# Designing a minibinder against the methyltransferase RlmB

A leucine, lying just after a pair of arginines, stood out as a hydrophobic spot in a site rich in positive charge. The site belonged to our target, the 23S rRNA (guanosine-2'-O-)-methyltransferase RlmB from Pseudomonadota.

Target sequence: MKSKMIFGFHAVTSRIRHEASSVDEIYVDAERRDRRMLDLLHAAKEANVRIIQADDQRLAAMVGTRRHQGVVAKAAALSLARTLDELLDAVVGPPLLLILDGITDPHNLGACLRVADGAGAHAVIAPKDRAVGLNATAMKVSSGASDTVPYITVTNLARTMRDLKERGVWIIGTSDDAEKGLYEGDFTGPTALVMGSEGEGMRRLTRETCDVLVNIPMFGSVESLNVSVASGVCLYEARRQRLPK

Starting minibinder: QTLYEALQEHKDELDILEGAAEEFKVDLKYAIEKGKFSKKTFNWDLNDYLTALARAKAAAEKVLAN

Structure prediction before any mutation:
Amino acid sequence: MKSKMIFGFHAVTSRIRHEASSVDEIYVDAERRDRRMLDLLHAAKEANVRIIQADDQRLAAMVGTRRHQGVVAKAAALSLARTLDELLDAVVGPPLLLILDGITDPHNLGACLRVADGAGAHAVIAPKDRAVGLNATAMKVSSGASDTVPYITVTNLARTMRDLKERGVWIIGTSDDAEKGLYEGDFTGPTALVMGSEGEGMRRLTRETCDVLVNIPMFGSVESLNVSVASGVCLYEARRQRLPK
Amino acid sequence: QTLYEALQEHKDELDILEGAAEEFKVDLKYAIEKGKFSKKTFNWDLNDYLTALARAKAAAEKVLAN
């Protein structure tokens, strides 16, 4: 089982509370004495997780960012964040999420995961009742992305989308009959992009739950793109907008 | 085991049913507004919904038999 570094109060606390045996040790900034740090140290002590003190510079070196909040955990790589709340609390910067409504082909799932990893998307979300599971075919096609991008299946997609909106995530759906083009969209803030199945598109409830709909401009005779290609076009436009100027 | 506890074991199926009911409402509204009452108007996989309902019913029956 590979070890990896996770960081931030919520991600580390959640891992300790839910999968303590997967945590080898945590590294904490000795200068932090606030309530969140004290709560985390309490959880770690109760779970018998080894605690090591490290200064801010050492923590930054361990995780490649200064946004570690003074806490890093060395933990076994789990398949990924298990809930949206865990994911969103651990994300540094504005979230970028991909929602797949009705994707049942494992090759398409694997390709979407691969594209999501490449664009730096934080998770792929799908409804259990209309989603293929993360099987061996999808994992192989993902080219390792299934180990880095959480694939979160939910029991009620519309409710999940409403919860995301309550957390400040702007939901942008794709539809070939939308009036607004992809490149007119603003993807710089917390964003979820929604893709429907090939041929059928998003379910009507999913479509109605989006904040905005965009089309991918089409200039030839083909009416639609493969879902993984469409996902890539949309996610990479979002990434392009988020690159430093 | 209470009936509430038995139904919580089937929470996923109940959540799916709740979502399906919401989808039917939206699809029905569309069918009425557009006058389109065909199978392609309704976005549903009926077997998944019936399976979830059957499992919830079986769980309730099991609790009530005790």
């Amino acid at each position: 089982m590979k070890s990896k570094m996770i960081f931030g109060f919520h991600a580390v606390t959640s891992r300790i509370r839910h999968e303590a045996s997967s945590v080898d040790e945590i590294y904490v900034d000795a200068e932090r004495r606030d309530r969140r740090m004290l709560d985390l140290l309490h959880a770690a002590k109760e779970a018998n997780v080894r605690i090591i003190q490290a200064d801010d510079q050492r923590l930054a070196a361990m995780v490649g960012t200064r946004r570690h909040q003074g806490v890093v955990a060395k933990a076994a790589a789990l398949s990924l964040a298990r809930t949206l709340d865990e994911l969103l609390d651990a994300v540094v910067g504005p979230p970028l999420l991909l929602i797949l409504d009705g994707i049942t082909d494992p090759h398409n799932l694997g390709a979407c995961l691969r594209v999501a990893d490449g664009a730096g998307a934080h998770a792929v979300i799908a409804p259990k009742d209309r989603a293929v599971g993360l099987n061996a075919t999808a994992m192989k096609v993902s080219s390792g992305a299934s180990d880095t991008v959480p694939y979160i299946t939910v029991t009620n997609l519309a409710r999940t989308m409403r919860d995301l909106k309550e957390r400040g995530v702007w939901i942008i759906g794709t539809s070939d009959d939308a009036e607004k083009g992809l490149y007119e969209g603003d993807f710089t803030g917390p964003t979820a992009l929604v893709m429907g199945s090939e041929g059928e598109g998003m379910r009507r409830l999913t479509r109605e739950t989006c904040d905005v709909l965009v089309n991918i401009p089409m200039f030839g005779s083909v009416e639609s793109l493969n879902v993984s290609v469409a996902s890539g076009v949309c996610l990479y436009e979002a990434r392009r907008q988020r690159l430093p100027k | 085991q209470t009936l509430y506890e038995a139904l919580q074991e089937h929470k996923d199926e109940l959540d799916i049913l709740e979502g399906a009911a919401e989808e039917f409402k939206v699809d029905l509204k569309y069918a009425i507004e557009k006058g389109k009452f065909s199978k392609k108007t309704f976005n549903w996989d009926l077997n998944d919904y019936l399976t979830a309902l059957a499992r919830a019913k079986a769980a309730a029956e099991k609790v009530l038999a005790n």

All the structures and outcomes here came from computation, and none was measured in the laboratory.

That leucine was the target's Leu205, and Glu22, Glu23 and Val26 of the binder's first helix rested against it. Along the same helix, Asp12, Asp15, Glu22, Glu23 and Asp27 formed salt bridges with the target's Lys128, Arg159, Arg162, Arg203 and Arg204, respectively. Each variant made one substitution in the binder and was compared with the baseline, meaning the best design up to that point.

## The second helix

Asp48Glu, in the binder's second helix, left predicted binding about the same. The substitution kept the negative charge and lengthened the side chain by one carbon, but neither residue held a steady contact with the target. The starting design remained the baseline.

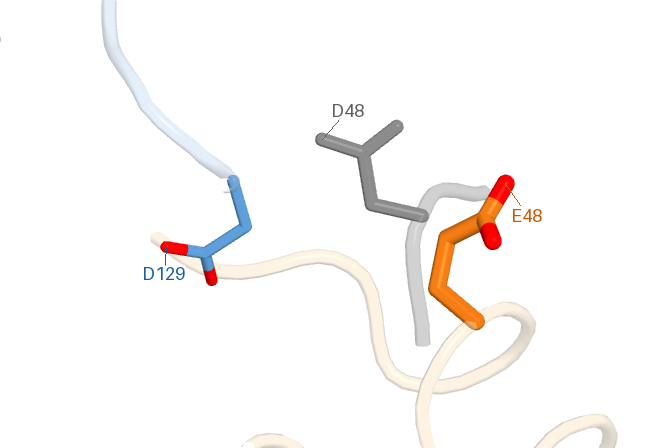
Asp48Glu is shown with the old side chain in gray, the new one in orange and the target's Asp129 in blue. Only one of the repeated predictions is pictured each time, with dashes for its possible hydrogen bonds; the text counts only contacts that most of the models share.

## Opposite the target's Arg162

Glu22Lys, midway along the first helix, scored below the baseline. The glutamate had paired with the target's Arg162 while leaning on Leu205, and with lysine the binder could not be placed reliably. Putting a positive charge opposite an arginine probably turned attraction into repulsion.

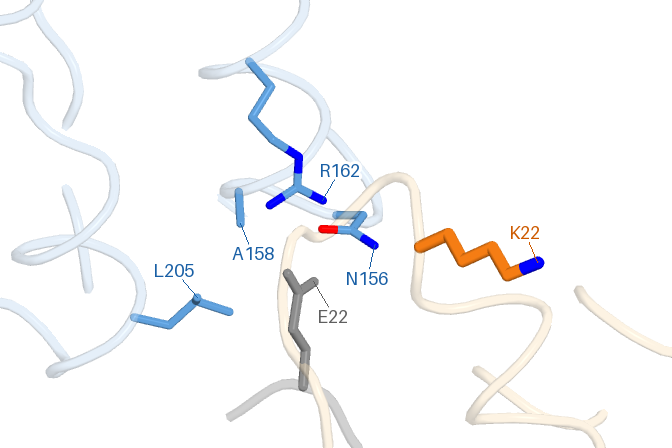
Glu22Lys is overlaid on the earlier design's pose, with the target's Asn156, Ala158, Arg162 and Leu205.

With Glu22Arg, predicted binding was also weaker. Again the acidic partner of the target's Arg162 was gone, and again the binding arrangement was uncertain. Both basic residues therefore pointed toward a charge mismatch, and Glu22 stayed.

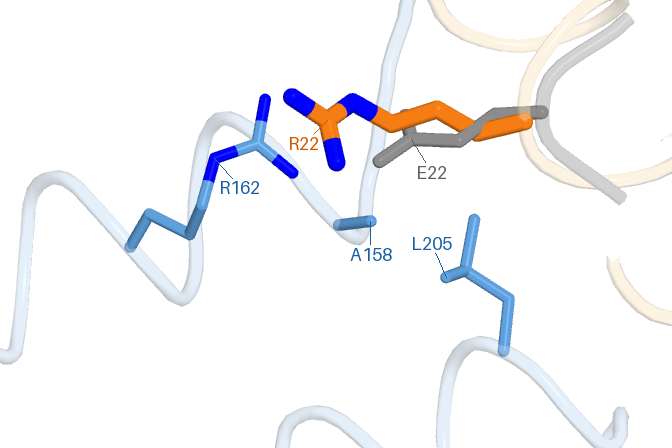
Glu22Arg appears with the target's Ala158, Arg162 and Leu205.

## Along the target's Thr155 loop

Ile16Leu made no appreciable difference to the modelled interface. On the first helix, leucine lay against the target's Asp129 and Thr155 just as isoleucine had, suggesting that either hydrophobic shape fitted. The binder's Trp44 gained a contact with the target's Glu200, but the substitution was not kept.

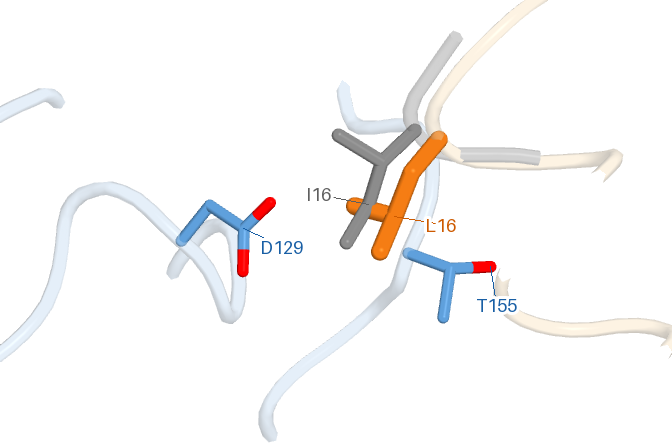
Ile16Leu is seen with the target's Asp129 and Thr155.

Next door, Asp15Tyr scored about level with the baseline. Aspartate had hydrogen-bonded to the target's Thr155 and formed a salt bridge with Arg159, whereas tyrosine lay against Arg159 and made a backbone hydrogen bond to Asn156.

Elsewhere, the binder's Glu18 gained a salt bridge with the target's Arg162, and its Lys11 no longer sat near the like charge of Arg159. In exchange, its Asp12 and Ile16 lost touch with the target's Lys128 and Thr155, respectively. These gains and losses may have cancelled, and Asp15 was retained.

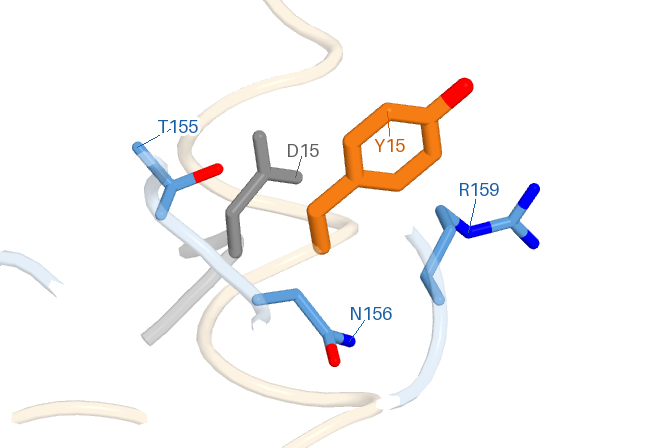
Asp15Tyr is drawn with the target's Thr155, Asn156 and Arg159.

## Beside the target's Arg204

Tyr30Val, toward the end of the first helix, improved the modelled interface. Both side chains rested on the target's Arg204, so the contact changes lay elsewhere. The binder's Glu23 and Asp48 gained salt bridges with the target's Arg130 and Arg203, respectively, and its Trp44 met Glu200, while its Asp12 lost the bridge to Lys128. The smaller residue may have let the helices settle differently. This variant became the baseline.

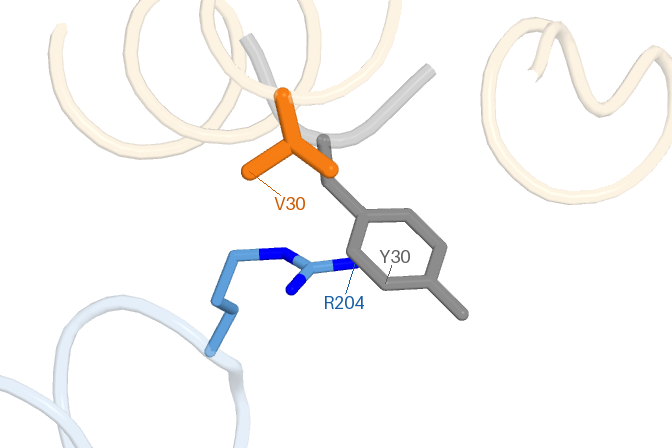
Tyr30Val is shown beside the target's Arg204.

## The binder's acidic surface

Glu18Lys made predicted binding much weaker. This first-helix glutamate had only grazed the target's Asn156 and Arg159, and the lysine variant had no dependable placement. Such light contacts did not explain so large a loss, although reversing a charge near a basic surface could matter even at a distance.

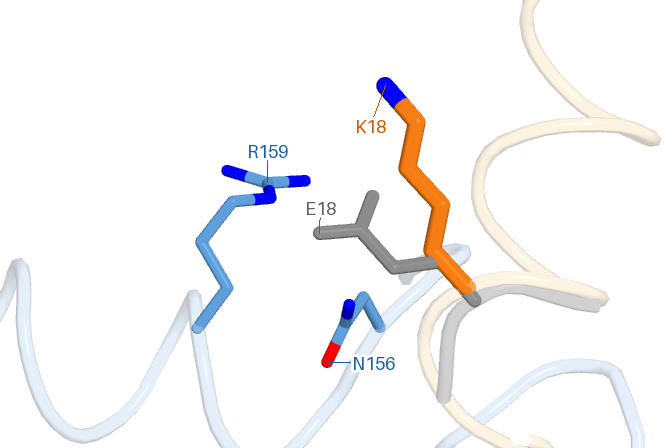
Glu18Lys appears with the target's Asn156 and Arg159.

On the second helix, Asp45Arg gave a poorer predicted binder. In the baseline, Asp45 formed a salt bridge with the target's Arg203, whereas arginine found no lasting partner. The bridges from the binder's Glu23 to Arg130 and from its Asp48 to Arg203 also disappeared, so the cost seemed to spread beyond the substituted position.

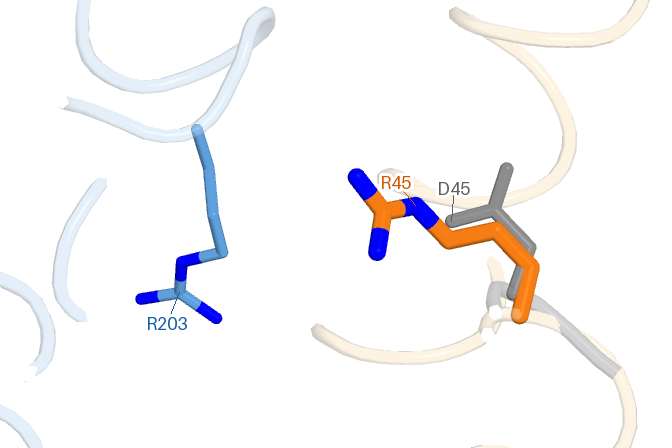
Asp45Arg is drawn with the target's Arg203.

The modelled interface deteriorated sharply with Asp12Tyr. By this stage Asp12, early in the first helix, simply rested against the target's Thr155, and the tyrosine variant yielded no trustworthy arrangement. Either the ring's bulk or the loss of negative charge could have been responsible.

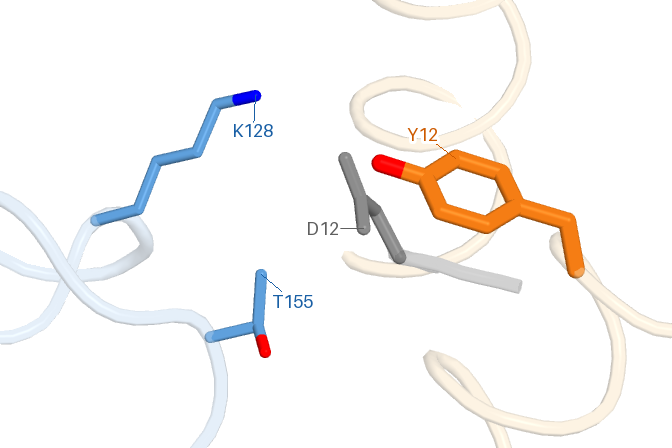
Asp12Tyr is superimposed on the earlier design's pose, with the target's Lys128 and Thr155.

Glu23Lys scored far below the baseline. From the middle of the first helix, glutamate had bridged to the target's Arg130 and lain against Arg203 and Leu205. With lysine, the binder's position became uncertain, plausibly because those arginines repelled the new charge.

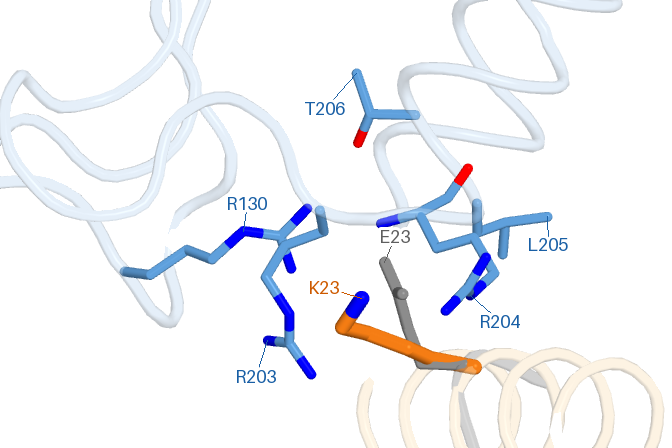
Glu23Lys is laid onto the earlier design's pose, with the target's Arg130, Arg203, Arg204, Leu205 and Thr206.

At the same position, Glu23Asn made the modelled interaction stronger. Asparagine gave up the salt bridge with the target's Arg130, kept the contacts with Arg203 and Leu205, and added a hydrogen bond to the backbone of Leu205. Apparently this position did not need a negative charge, and a short, neutral amide that met the main chain suited it better. Asn23 joined Val30 in the baseline.

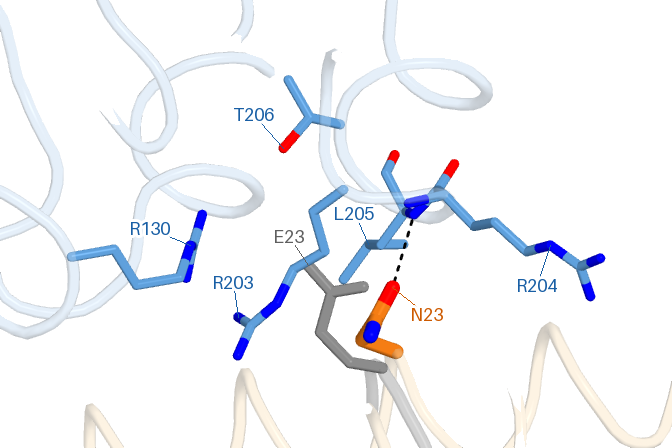
Glu23Asn is shown among the target's Arg130, Arg203, Arg204, Leu205 and Thr206.

## From the target's Thr155 to Arg162

Asp15Arg produced a much poorer predicted binder. Aspartate had engaged the target's Thr155 and Arg159, and the arginine variant could not be positioned with confidence. Since tyrosine had been tolerated here in the starting design, the likelier problem was the positive charge facing Arg159, rather than the loss of the acid alone.

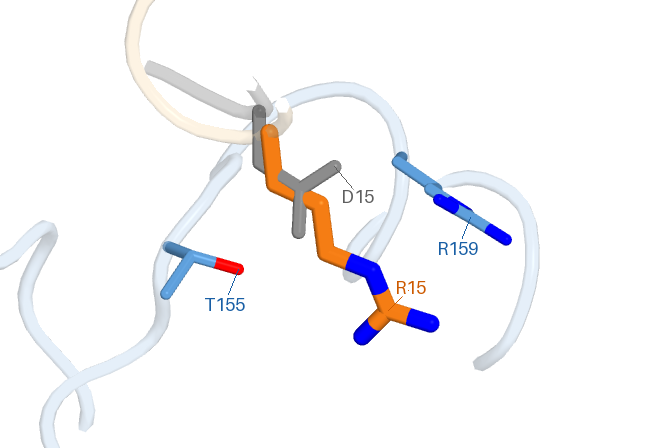
Asp15Arg is seen with the target's Thr155 and Arg159.

With Gly19Glu, predicted binding was stronger. Glycine, which has no side chain, had scarcely reached the target's Asn156, Arg203 and Leu205 from the first helix. Glutamate fitted against Asn156, Leu157 and Ala158, formed salt bridges with Arg130 and Arg203, and hydrogen-bonded to the backbone of Leu157 and Ala158. Those last residues lay at the start of a target helix, where free backbone NH groups typically welcome a carboxylate.

The binder's Asp15 also gained a backbone hydrogen bond to Asn156, and its Asp27 settled against Arg204. Together these gains seemed to outweigh the approach of like charges, with the binder's Glu19 near the target's Asp129 and its Lys11 near Arg159. Glu19 was carried forward.

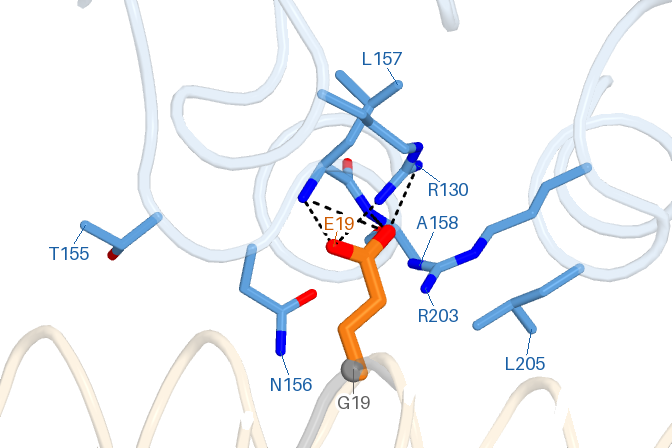
Gly19Glu appears with the target's Arg130, Thr155, Asn156, Leu157, Ala158, Arg203 and Leu205.

Glu18Pro made the modelled interaction far weaker. The glutamate still only brushed the target's Asn156 and Arg159, and no reliable complex emerged with proline. Proline lacks the backbone NH that a helix relies on, so it may have distorted the stretch carrying the binder's Glu19. However, both proline and lysine removed the negative charge here, which could also have mattered.

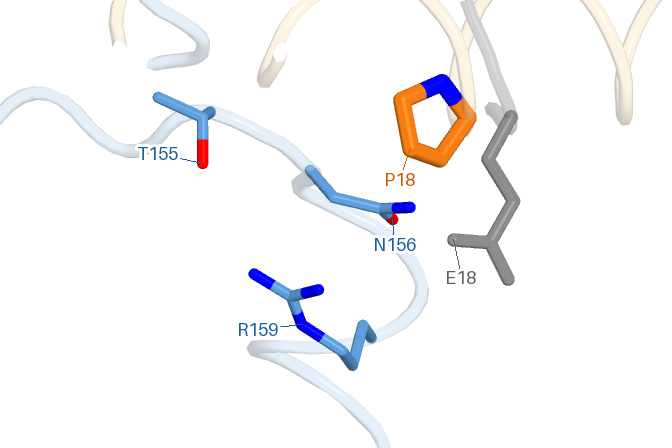
Glu18Pro is overlaid on the earlier design's pose, with the target's Thr155, Asn156 and Arg159.

One helical turn along, Glu22Trp scored below the baseline. Glutamate had combined a salt bridge to the target's Arg162 with packing against Leu205. Tryptophan lost the bridge and only skimmed the leucine, so its large ring apparently offered little in return.

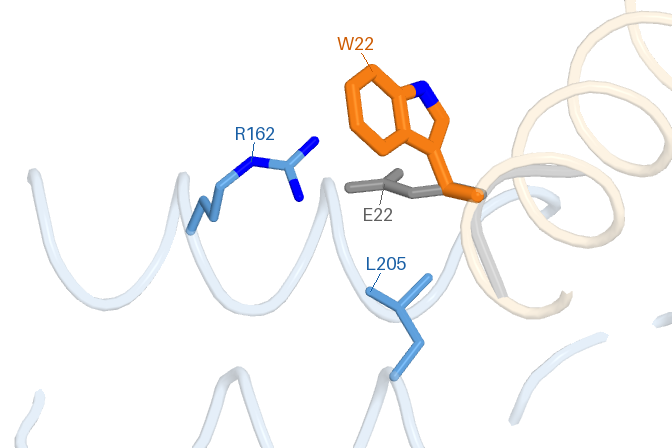
Glu22Trp is drawn with the target's Arg162 and Leu205.

With Glu22Phe, the modelled interface deteriorated greatly. Phenylalanine did sit against the target's Leu205, but it could not replace the salt bridge with Arg162. The binder's Glu19 also lost its bridge to Arg203 and its packing against Ala158. The binder's Glu18 paired with Arg159 and its Lys11 was no longer near that arginine, evidently without making up the difference. Basic and aromatic replacements alike suggested that position 22 depended on its carboxylate.

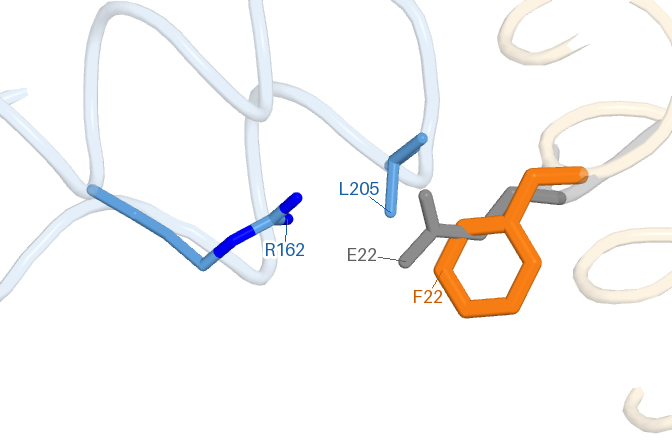
Glu22Phe is shown with the target's Arg162 and Leu205.

## Around the target's Arg203 and Arg204

Val30His gave a better predicted binder. Near the end of the first helix, histidine preserved valine's packing against the target's Arg204 and added a hydrogen bond to it, while the binder's Val26 regained contact with Leu205. A neutral histidine can accept a hydrogen bond from arginine, which may explain its advantage, since neither valine nor the original tyrosine had bonded that way. His30 entered the baseline.

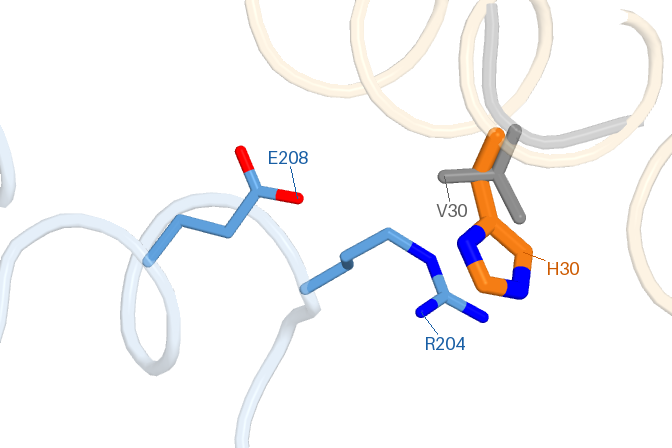
Val30His appears with the target's Arg204 and Glu208.

Predicted binding was much weaker with Glu19Thr. Threonine touched the target's Asn156 and hydrogen-bonded to it and to the Thr155 backbone. Gone, however, were glutamate's salt bridges with Arg130 and Arg203 and its bonds to the backbone of Leu157 and Ala158.

The binder's Asp15, Ile16 and Asn23 also lost hydrogen bonds, and new links from its Glu18, Glu22 and Asp27 to the target's Arg159, Asn156 and Arg203 did not compensate. Like glycine, threonine presumably lacked the reach and charge for this spot, and Glu19 stayed.

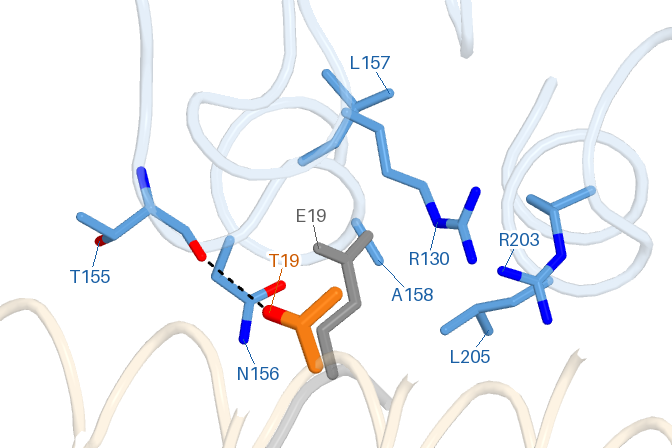
Glu19Thr is seen with the target's Arg130, Thr155, Asn156, Leu157, Ala158, Arg203 and Leu205.

## The interface as a whole

The best design overall was Gly19Glu/Glu23Asn/Tyr30His, with position 30 reached by way of valine. It was a far better predicted binder than the starting design, and its interface was modelled with confidence.

Final sequence: QTLYEALQEHKDELDILEEAAENFKVDLKHAIEKGKFSKKTFNWDLNDYLTALARAKAAAEKVLAN

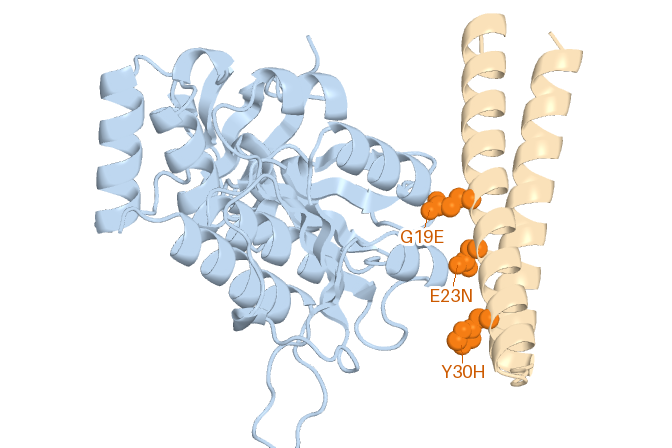
The whole final complex is shown with the target in pale blue, the binder in pale orange and the side chains that differ from the start as orange spheres.

The predictions favored an acidic helical face laid across this basic site. At its center they favored glutamate at binder position 19, reaching the target's Arg130, Arg203 and the backbone of Leu157 and Ala158, and glutamate at 22, paired with Arg162. Hydrogen-bonding side chains did best farther along, with asparagine at 23 meeting the target's Leu205 backbone and histidine at 30 meeting Arg204.

Around these, position 16 accepted isoleucine or leucine, and position 15 accepted aspartate or tyrosine. The binder's Val26 and Trp44 supplied packing and its Asp27 and Asp48 supplied salt bridges, although the value of those contacts was not tested directly.

Above all, the predictions favored keeping positive charge off this face, since it lowered predicted binding at positions 15, 18, 22, 23 and 45. They also argued against aromatic rings at 12 and 22, proline at 18, and a short, uncharged residue at 19.